# Fitting a minibinder to an arginine-rich surface of a DUF6879 protein

The site on this DUF6879 domain-containing protein from Streptosporangiales posed a mixed chemical problem. Its helices and loops presented flexible, positively charged arginines beside aromatic and aliphatic side chains, so a binder had to accommodate charge and hydrophobic surface together.

Target: MFDGIRAAEGTYLDRRAYHADAAALRANPAMTGEVWKLERSQFFHETGDPAWEAFCSGDWGRVLEIFESERTAIRGEAEEYARLGLRLRRLRIVELPPTPYLRWEMYSHRIFVESGFEIGVLDAGRVRWFERERPLPELMVYGGEVVYQVHYDEHWAPAGAKRIDDPALARAAARTVSALYRQAEPFMEFFEREIAPRTPEPVTA

Starting 80-residue minibinder: PPPARKATAYGGDGDGDAKLDVDYDPDDDTFEFEFEFEDVEVDEDDLQLELEYDPDDQVYTLVVTPPDNALLVFNFKLKN

Predicted starting complex, target first:
């Protein structure tokens, strides 16, 4: 199934074009229902992110302040999804033990979940059948109509997306991600067990 | 036209990783599932199966959990 997404023809969008395209898609009144986010990578390059820079400097208190400062905007985003008739759920594939990036990222995810977003966590070992030749793709799946295969450059910095207008593929992707999500652990249970007991340590020299 | 009774579906990344053949008996309302796994020995009696149906698209989703917990997901429609 995911090989079909990787091979599908689509419209390539650079980073700015991708964000504008997705925003326009969400604003379309005909676009309602479920939105699935599949995230596989254990690291994404956070160029210019003040919370990531604070983490790398060892200033964990500042990381938490920055994430808390984002709460109002994140709650507003959750309310906007609901107003548009969209339900966003994220399936986060994790490797154990968690990477420093993942441990940092999940403190932001905690703010998202506390603000009304839904995140399920699934161990990478449970998706081995999907990854025999390559990792799962990074995906956004909209209403069973549109798939974005999200692209990253060789340093894992955001590099836009391929938009696929194939309802059969989009519905198949949504079904598969939904099925995996039902097997996932609720975010807060994973967080309290694997993340919260230890303050993250940055990967500085 | 005969009732829809059969399906073939593939799980995992490619069409050769794990194959499912489905035989549905409408008289008994029963499913028979046959699995072929590439490069893995699996006792089918040890598989945990969960079946869902989407009536709008007429698609079944079978989630298979082997003893090693590596999930397989098969999406299929019954055909003549």
């Amino acid at each position: 199934m995911f090989d079909g997404i990787r091979a599908a023809e689509g419209t390539y969008l650079d980073r700015r074009a991708y964000h504008a395209d997705a925003a326009a898609l969400r604003a379309n009144p005909a676009m309602t229902g479920e939105v699935w986010k599949l995230e596989r990578s254990q690291f994404f390059h956070e160029t210019g992110d003040p919370a990531w820079e604070a983490f790398c400097s060892g200033d964990w208190g500042r990381v938490l302040e920055i994430f808390e400062s984002e709460r109002t905007a994140i709650r507003g985003e959750a309310e906007e999804y609901a107003r548009l008739g969209l339900r966003l759920r994220r399936l986060r594939i994790v490797e154990l033990p968690p990477t420093p990036y993942l441990r940092w990222e999940m403190y932001s995810h905690r703010i998202f979940v506390e603000s009304g977003f839904e995140i399920g966590v699934l161990d990478a070992g449970r998706v081995r059948w999907f990854e025999r030749e390559r990792p799962l793709p990074e995906l956004m799946v909209y209403g069973g109509e549109v798939v974005y295969q999200v692209h990253y450059d060789e340093h894992w910095a955001p590099a836009g997306a391929k938009r696929i207008d194939d309802p059969a593929l989009a519905r198949a992707a949504a079904r598969t991600v939904s099925a995996l999500y039902r097997q996932a652990e609720p975010f807060m249970e994973f967080f309290e067990r694997e993340i919260a007991p230890r303050t993250p340590e940055p990967v500085t020299a | 036209p005969p009732p829809a009774r059969k399906a073939t579906a593939y799980g995992g990344d490619g069409d050769g990783d794990a194959k499912l053949d489905v035989d549905y008996d409408p008289d008994d309302d029963t499913f028979e599932f046959e699995f072929e796994f590439e490069d893995v020995e699996v006792d089918e009696d040890d598989l945990q199966l969960e079946l869902e149906y989407d009536p709008d698209d007429q698609v079944y989703t079978l989630v298979v959990t082997p003893p090693d917990n590596a999930l397989l997901v098969f999406n299929f429609k019954l055909k003549n």

Binding was never measured; every structure and outcome here came from a computational prediction. Each variant was made from the best design so far, called the reference. Changed residues belong to the binder, and their contact partners to the target.

## 1. Positions 70 and 71

The first variant changed A to S at position 70 and L to Q at position 71. A70 had rested against R128, while L71 had nestled among L122, R126, L180 and Q183, sharing a backbone hydrogen bond with R126.

It scored far below the reference, and the model could not place the binder reliably. Putting a polar amide among leucines was a plausible cause, although neither change was tested alone.

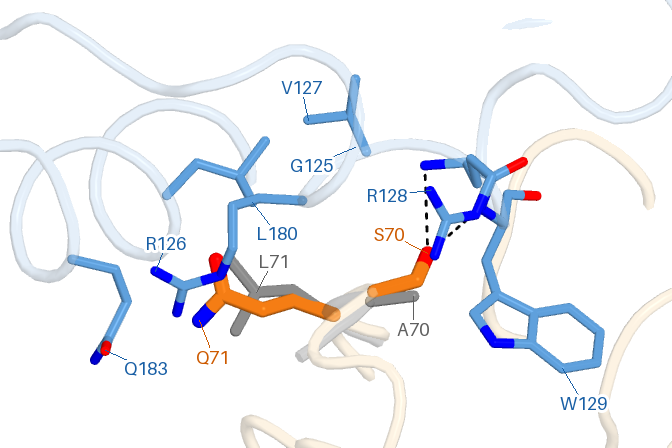
L to Q at position 71 and A to S at position 70 near R126, R128 and L180, with old side chains gray, new ones orange and target residues blue. In every panel, a dashed line is a polar contact in that particular model; only those that persist from model to model count as bonds in the text.

## 2. Positions 13 and 75

D to E at position 13 accompanied N to D at position 75. D13 had paired with R6, bonded to W129 backbone to backbone and touched F130; N75 had contacted R175 and hydrogen-bonded to T176.

The changes were predicted to be tolerated but were not kept. E13 preserved the aspartate's contacts. D75 formed a salt bridge with R175, perhaps offsetting its lost bond to T176.

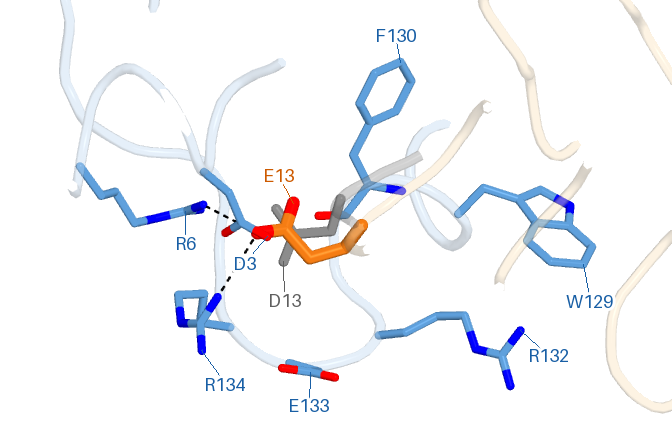
D to E at position 13, with target D3, R6, W129 and F130.

## 3. Positions 39 and 52

D to E at position 39 and E to Q at position 52 altered residues that had formed salt bridges with R132 and R182, respectively.

The variant scored level with the reference, which stayed. E39 only grazed R132, and Q52 lay against R182, suggesting that neither bridge was essential.

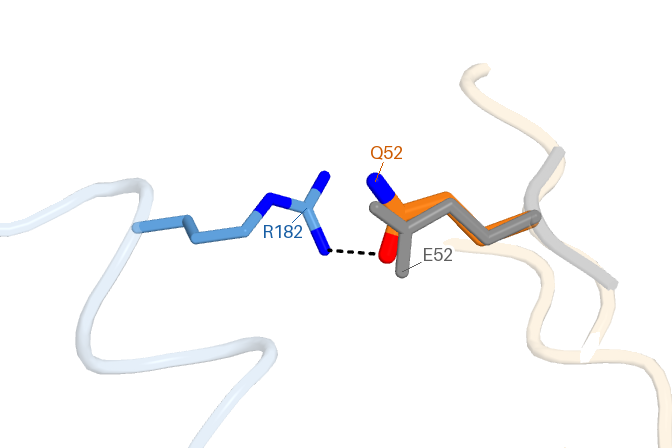
E to Q at position 52, beside target R182.

## 4. Positions 17 and 71

This variant combined D to E at position 17 with L to R at position 71. D17 had touched W129 and paired with R132; L71 had occupied the pocket by L122 and L180.

It underperformed severely in silico, leaving no dependable binding geometry. Arginine probably suited neither the pocket's hydrophobic walls nor neighbouring R126, though E17 may have contributed.

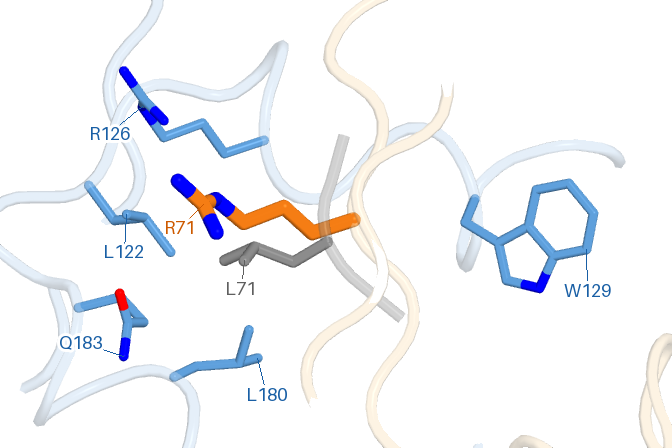
L to R at position 71, among target L122, R126, L180 and Q183.

## 5. Positions 52 and 69

E to M at position 52 came with N to R at position 69. E52 had paired with R182, and N69 had made a backbone hydrogen bond to R126.

Predicted binding was essentially unchanged, and the reference stood. M52 leaned on R182, while R69 kept the backbone bond and lay along R126. Packing may have compensated for the less favorable charges.

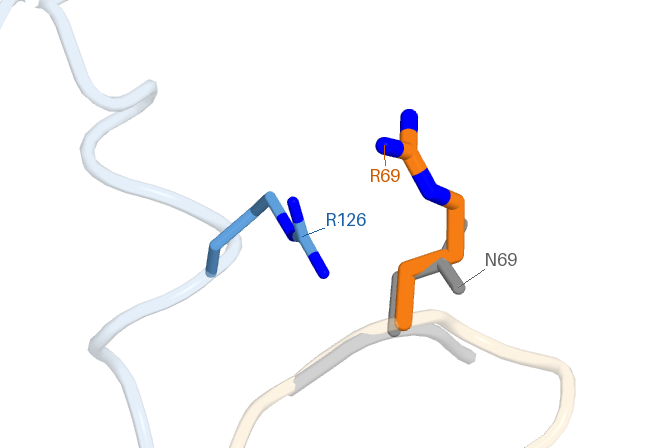
N to R at position 69, beside target R126.

## 6. Positions 66 and 70

The changes were P to F at position 66 and A to S at position 70. P66 had lacked a consistent partner, and A70 had touched R128.

This variant outperformed the reference in silico and replaced it. F66 reached W129, and S70 contacted both R126 and R128. The binder's N69 gained a hydrogen bond to R126, and its D13 gained one to the E133 backbone. Aromatic packing on the tryptophan was an attractive explanation, but the two changes shared the credit.

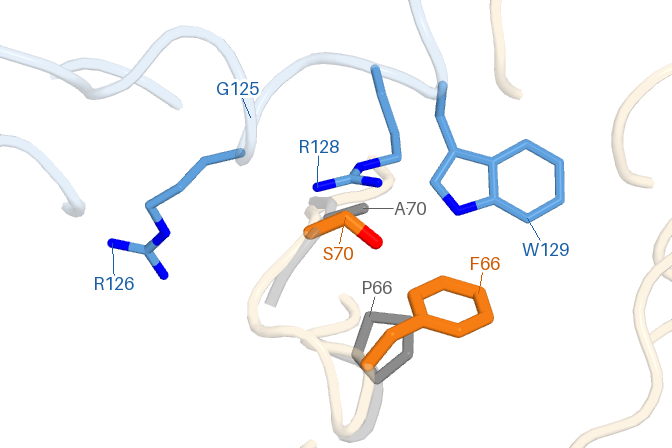
A to S at position 70 and P to F at position 66, with target R126, R128 and W129.

## 7. Positions 38 and 75

E to K at position 38 was paired with N to Q at position 75. In the new reference, E38 had formed a salt bridge with R132, and N75 had contacted R175 and T176.

The pair was predicted to be advantageous and was carried forward. K38 only brushed W129 and R132, whereas Q75 hydrogen-bonded to R175, T176 and the A172 backbone. Glutamine's extra methylene probably let its amide reach more partners, although its effect was not isolated.

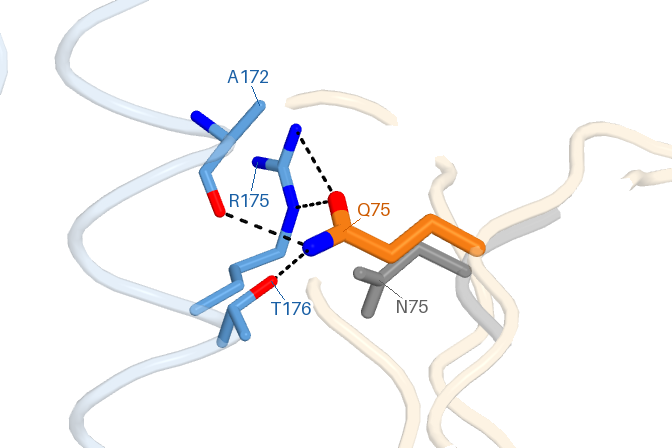
N to Q at position 75, with target A172, R175 and T176.

## 8. Positions 68 and 71

D to I at position 68 joined L to Y at position 71. D68 had paired with R128, and L71 had filled the pocket by L122 and L180.

The variant was far less likely to bind, by the model. I68 touched R128 without a salt bridge. Y71 hydrogen-bonded to R126 but lost both leucines, suggesting that its ring did not fit the pocket.

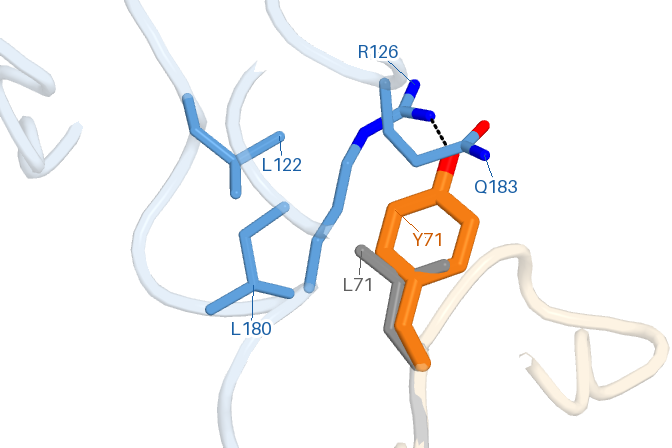
L to Y at position 71, among target L122, R126, L180 and Q183.

## 9. Positions 71 and 75

L to R at position 71 was combined with Q to V at position 75. L71 had contacted the pocket leucines, and Q75 had bonded to A172, R175 and T176.

The changes were expected to reduce affinity sharply, and no trustworthy complex emerged. Charge in the pocket again seemed a likely cause, possibly compounded by valine's lack of a hydrogen-bonding side chain.

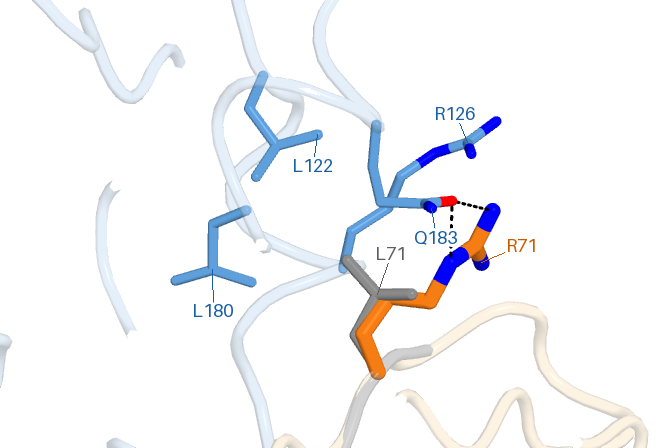
L to R at position 71, with target L122, R126, L180 and Q183.

## 10. Positions 59 and 65

This variant changed V to N at position 59 and T to S at position 65. V59 had lain against R175; T65 had skimmed R126 and Q183.

It scored below the reference. N59 still met R175, but S65 had no lasting contact, and the binder's D54 lost its bridge to R175. Valine may have better supported that arginine's aliphatic stem.

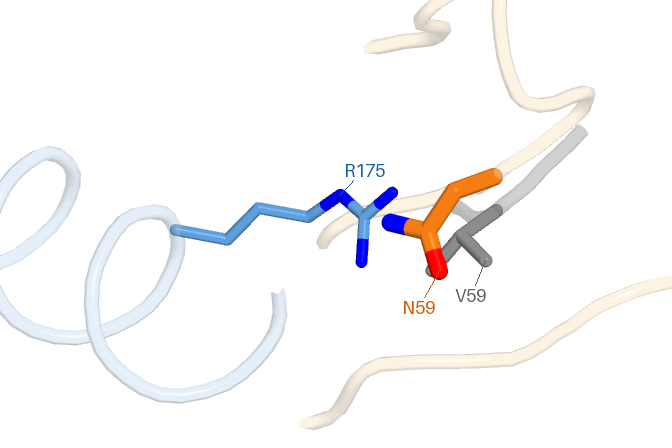
V to N at position 59, beside target R175.

## 11. Positions 13 and 54

D to I at position 13 accompanied D to E at position 54. D13 had hydrogen-bonded to the backbones of W129, R132 and E133, and D54 had paired with R175.

The combination was predicted to be damaging. I13 touched D3, R132 and E133 without those bonds, and E54 disengaged. Either loss could have mattered: isoleucine offered no polar group, and glutamate perhaps misplaced the charge.

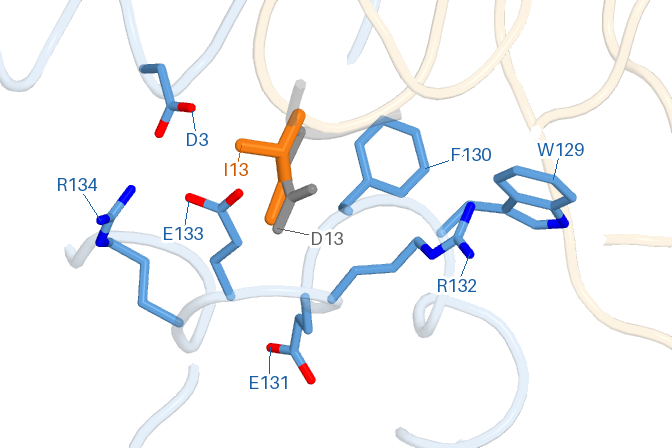
D to I at position 13, with target D3, W129, R132 and E133.

## 12. Positions 57 and 75

The changes were D to E at position 57 and Q to F at position 75. D57 had bridged R171 and R175, while Q75 had bonded to A172, R175 and T176.

The variant underperformed in silico. E57 scarcely reached R175, and F75 rested on R175 and T176 without hydrogen bonds. Packing apparently could not replace the combined polar losses.

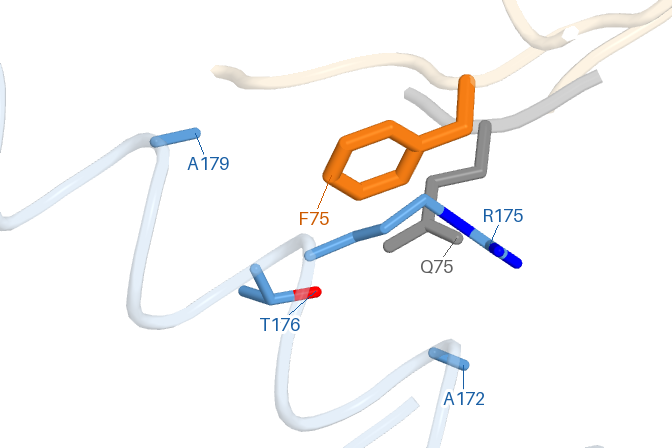
Q to F at position 75, with target A172, R175 and T176.

## 13. Positions 70 and 73

S to Y at position 70 came with V to Y at position 73. S70 had touched R126 and R128, and V73 had touched F130.

This variant scored far below the reference. Y70 met G125 and R128, Y73 met F130 and T176, and the binder's D13 lost its bonds to the R132 and E133 backbones. The added bulk may have shifted the binder, though the contacts did not fully explain so large a drop.

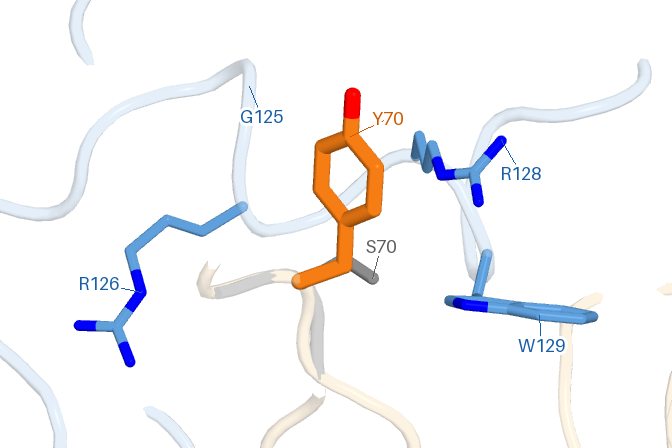
S to Y at position 70, with target G125, R126 and R128.

## 14. Positions 63 and 69

V to I at position 63 was paired with N to Q at position 69. V63 had contacted Q183, and N69 had packed against and hydrogen-bonded to R126.

The variant was about as likely to bind, by the model, and was not adopted. I63 additionally reached A179, while Q69 kept only the backbone bond to R126. Small gains and losses possibly cancelled.

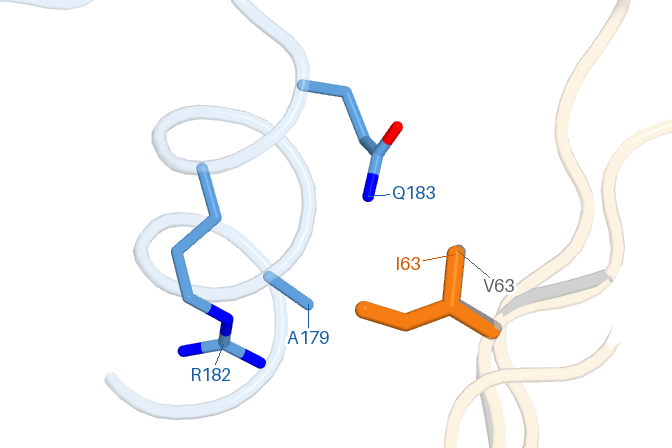
V to I at position 63, with target A179, R182 and Q183.

## 15. Positions 40 and 75

This variant changed V to D at position 40 and Q to E at position 75. V40 had leaned on W129, and Q75 had bonded to A172, R175 and T176.

The pair was expected to reduce affinity. D40 and E75 formed salt bridges with R128 and R175, respectively, but gave up the tryptophan contact and the amide's hydrogen bonds. Those interactions were apparently worth more than the added charge pairs.

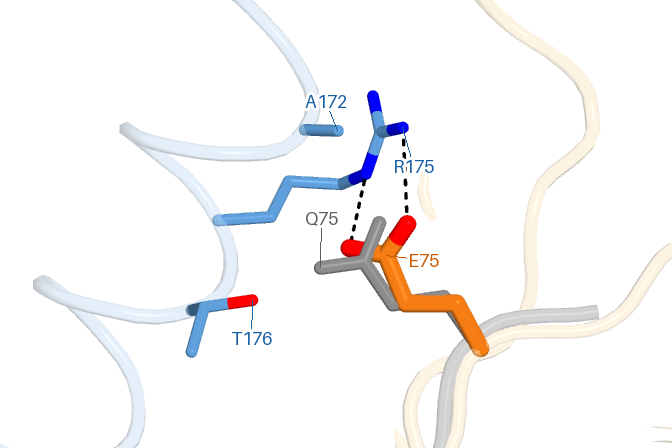
Q to E at position 75, with target A172, R175 and T176.

## 16. Positions 52 and 57

E to S at position 52 joined D to Y at position 57. E52 had paired with R182, and D57 with R171 and R175.

The changes were predicted to be tolerated, leaving the reference in place. S52 hardly met R182, while Y57 lay against R171 and hydrogen-bonded to it. The lost bridges may have contributed little, or tyrosine may have compensated.

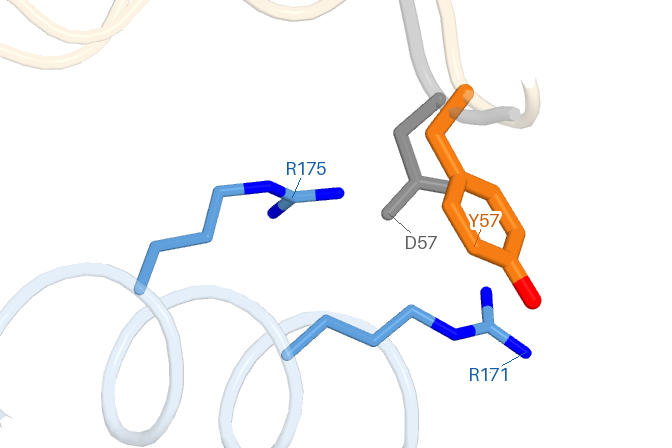
D to Y at position 57, with target R171 and R175.

## 17. Positions 13 and 61

D to S at position 13 accompanied T to I at position 61. D13 had engaged the stretch from W129 to E133; T61 had grazed R175 and A179.

The variant scored on a par with the reference and was not kept. S13 retained only the backbone bond to W129, and I61 settled against R175. That bond may have been sufficient, or the new packing may have masked a loss.

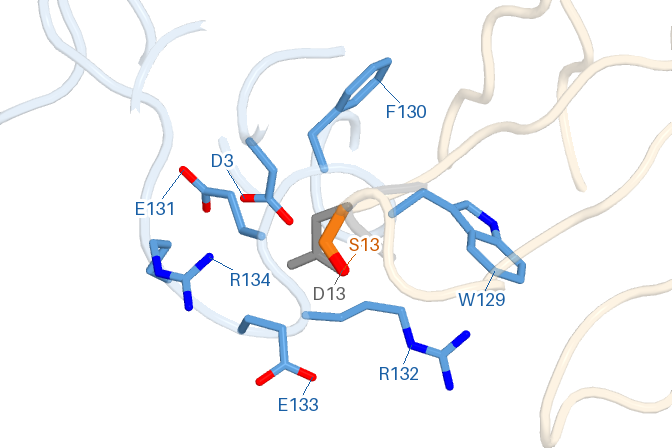
D to S at position 13, with target W129, F130, R132 and E133.

## What the predictions favored

The best design was variant 7, which scored far above the start. It carried E to K at position 38, P to F at position 66, A to S at position 70 and N to Q at position 75.

Final sequence: PPPARKATAYGGDGDGDAKLDVDYDPDDDTFEFEFEFKDVEVDEDDLQLELEYDPDDQVYTLVVTFPDNSLLVFQFKLKN

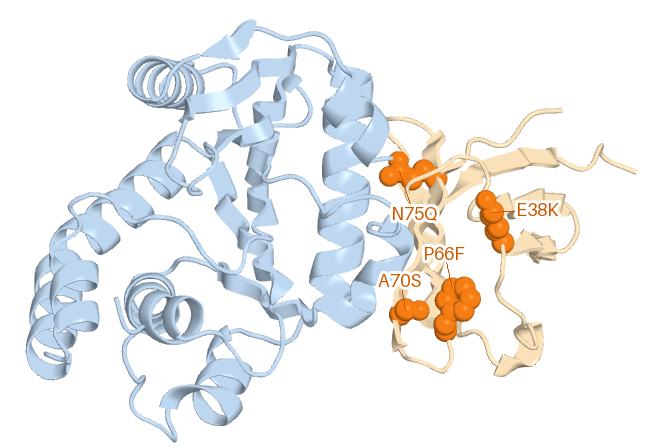
The final complex, with the target pale blue, the binder pale orange and side chains that differ from the start as orange spheres.

The predictions favored leucine at binder position 71, seated against target L122 and L180. Every variant with glutamine, arginine or tyrosine there fared far worse, although each carried a second change. The preferred design also surrounded target W129 with the binder's hydrophobic F37, V40, F66 and L72, and kept positions 70 and 73 small.

Among polar contacts, the model favored glutamine at binder position 75 and a residue at 13 that preserved the backbone bond to target W129, as aspartate, glutamate and serine did. Binder salt bridges from positions 39, 52 and 57 were replaceable in some combinations, whereas both variants that lost the bridge from D54 scored lower. By these predictions, the things to avoid were polarity or bulk at 71, paired tyrosines at 70 and 73, and trading packing and hydrogen bonds for extra acids simply because the target was rich in arginine.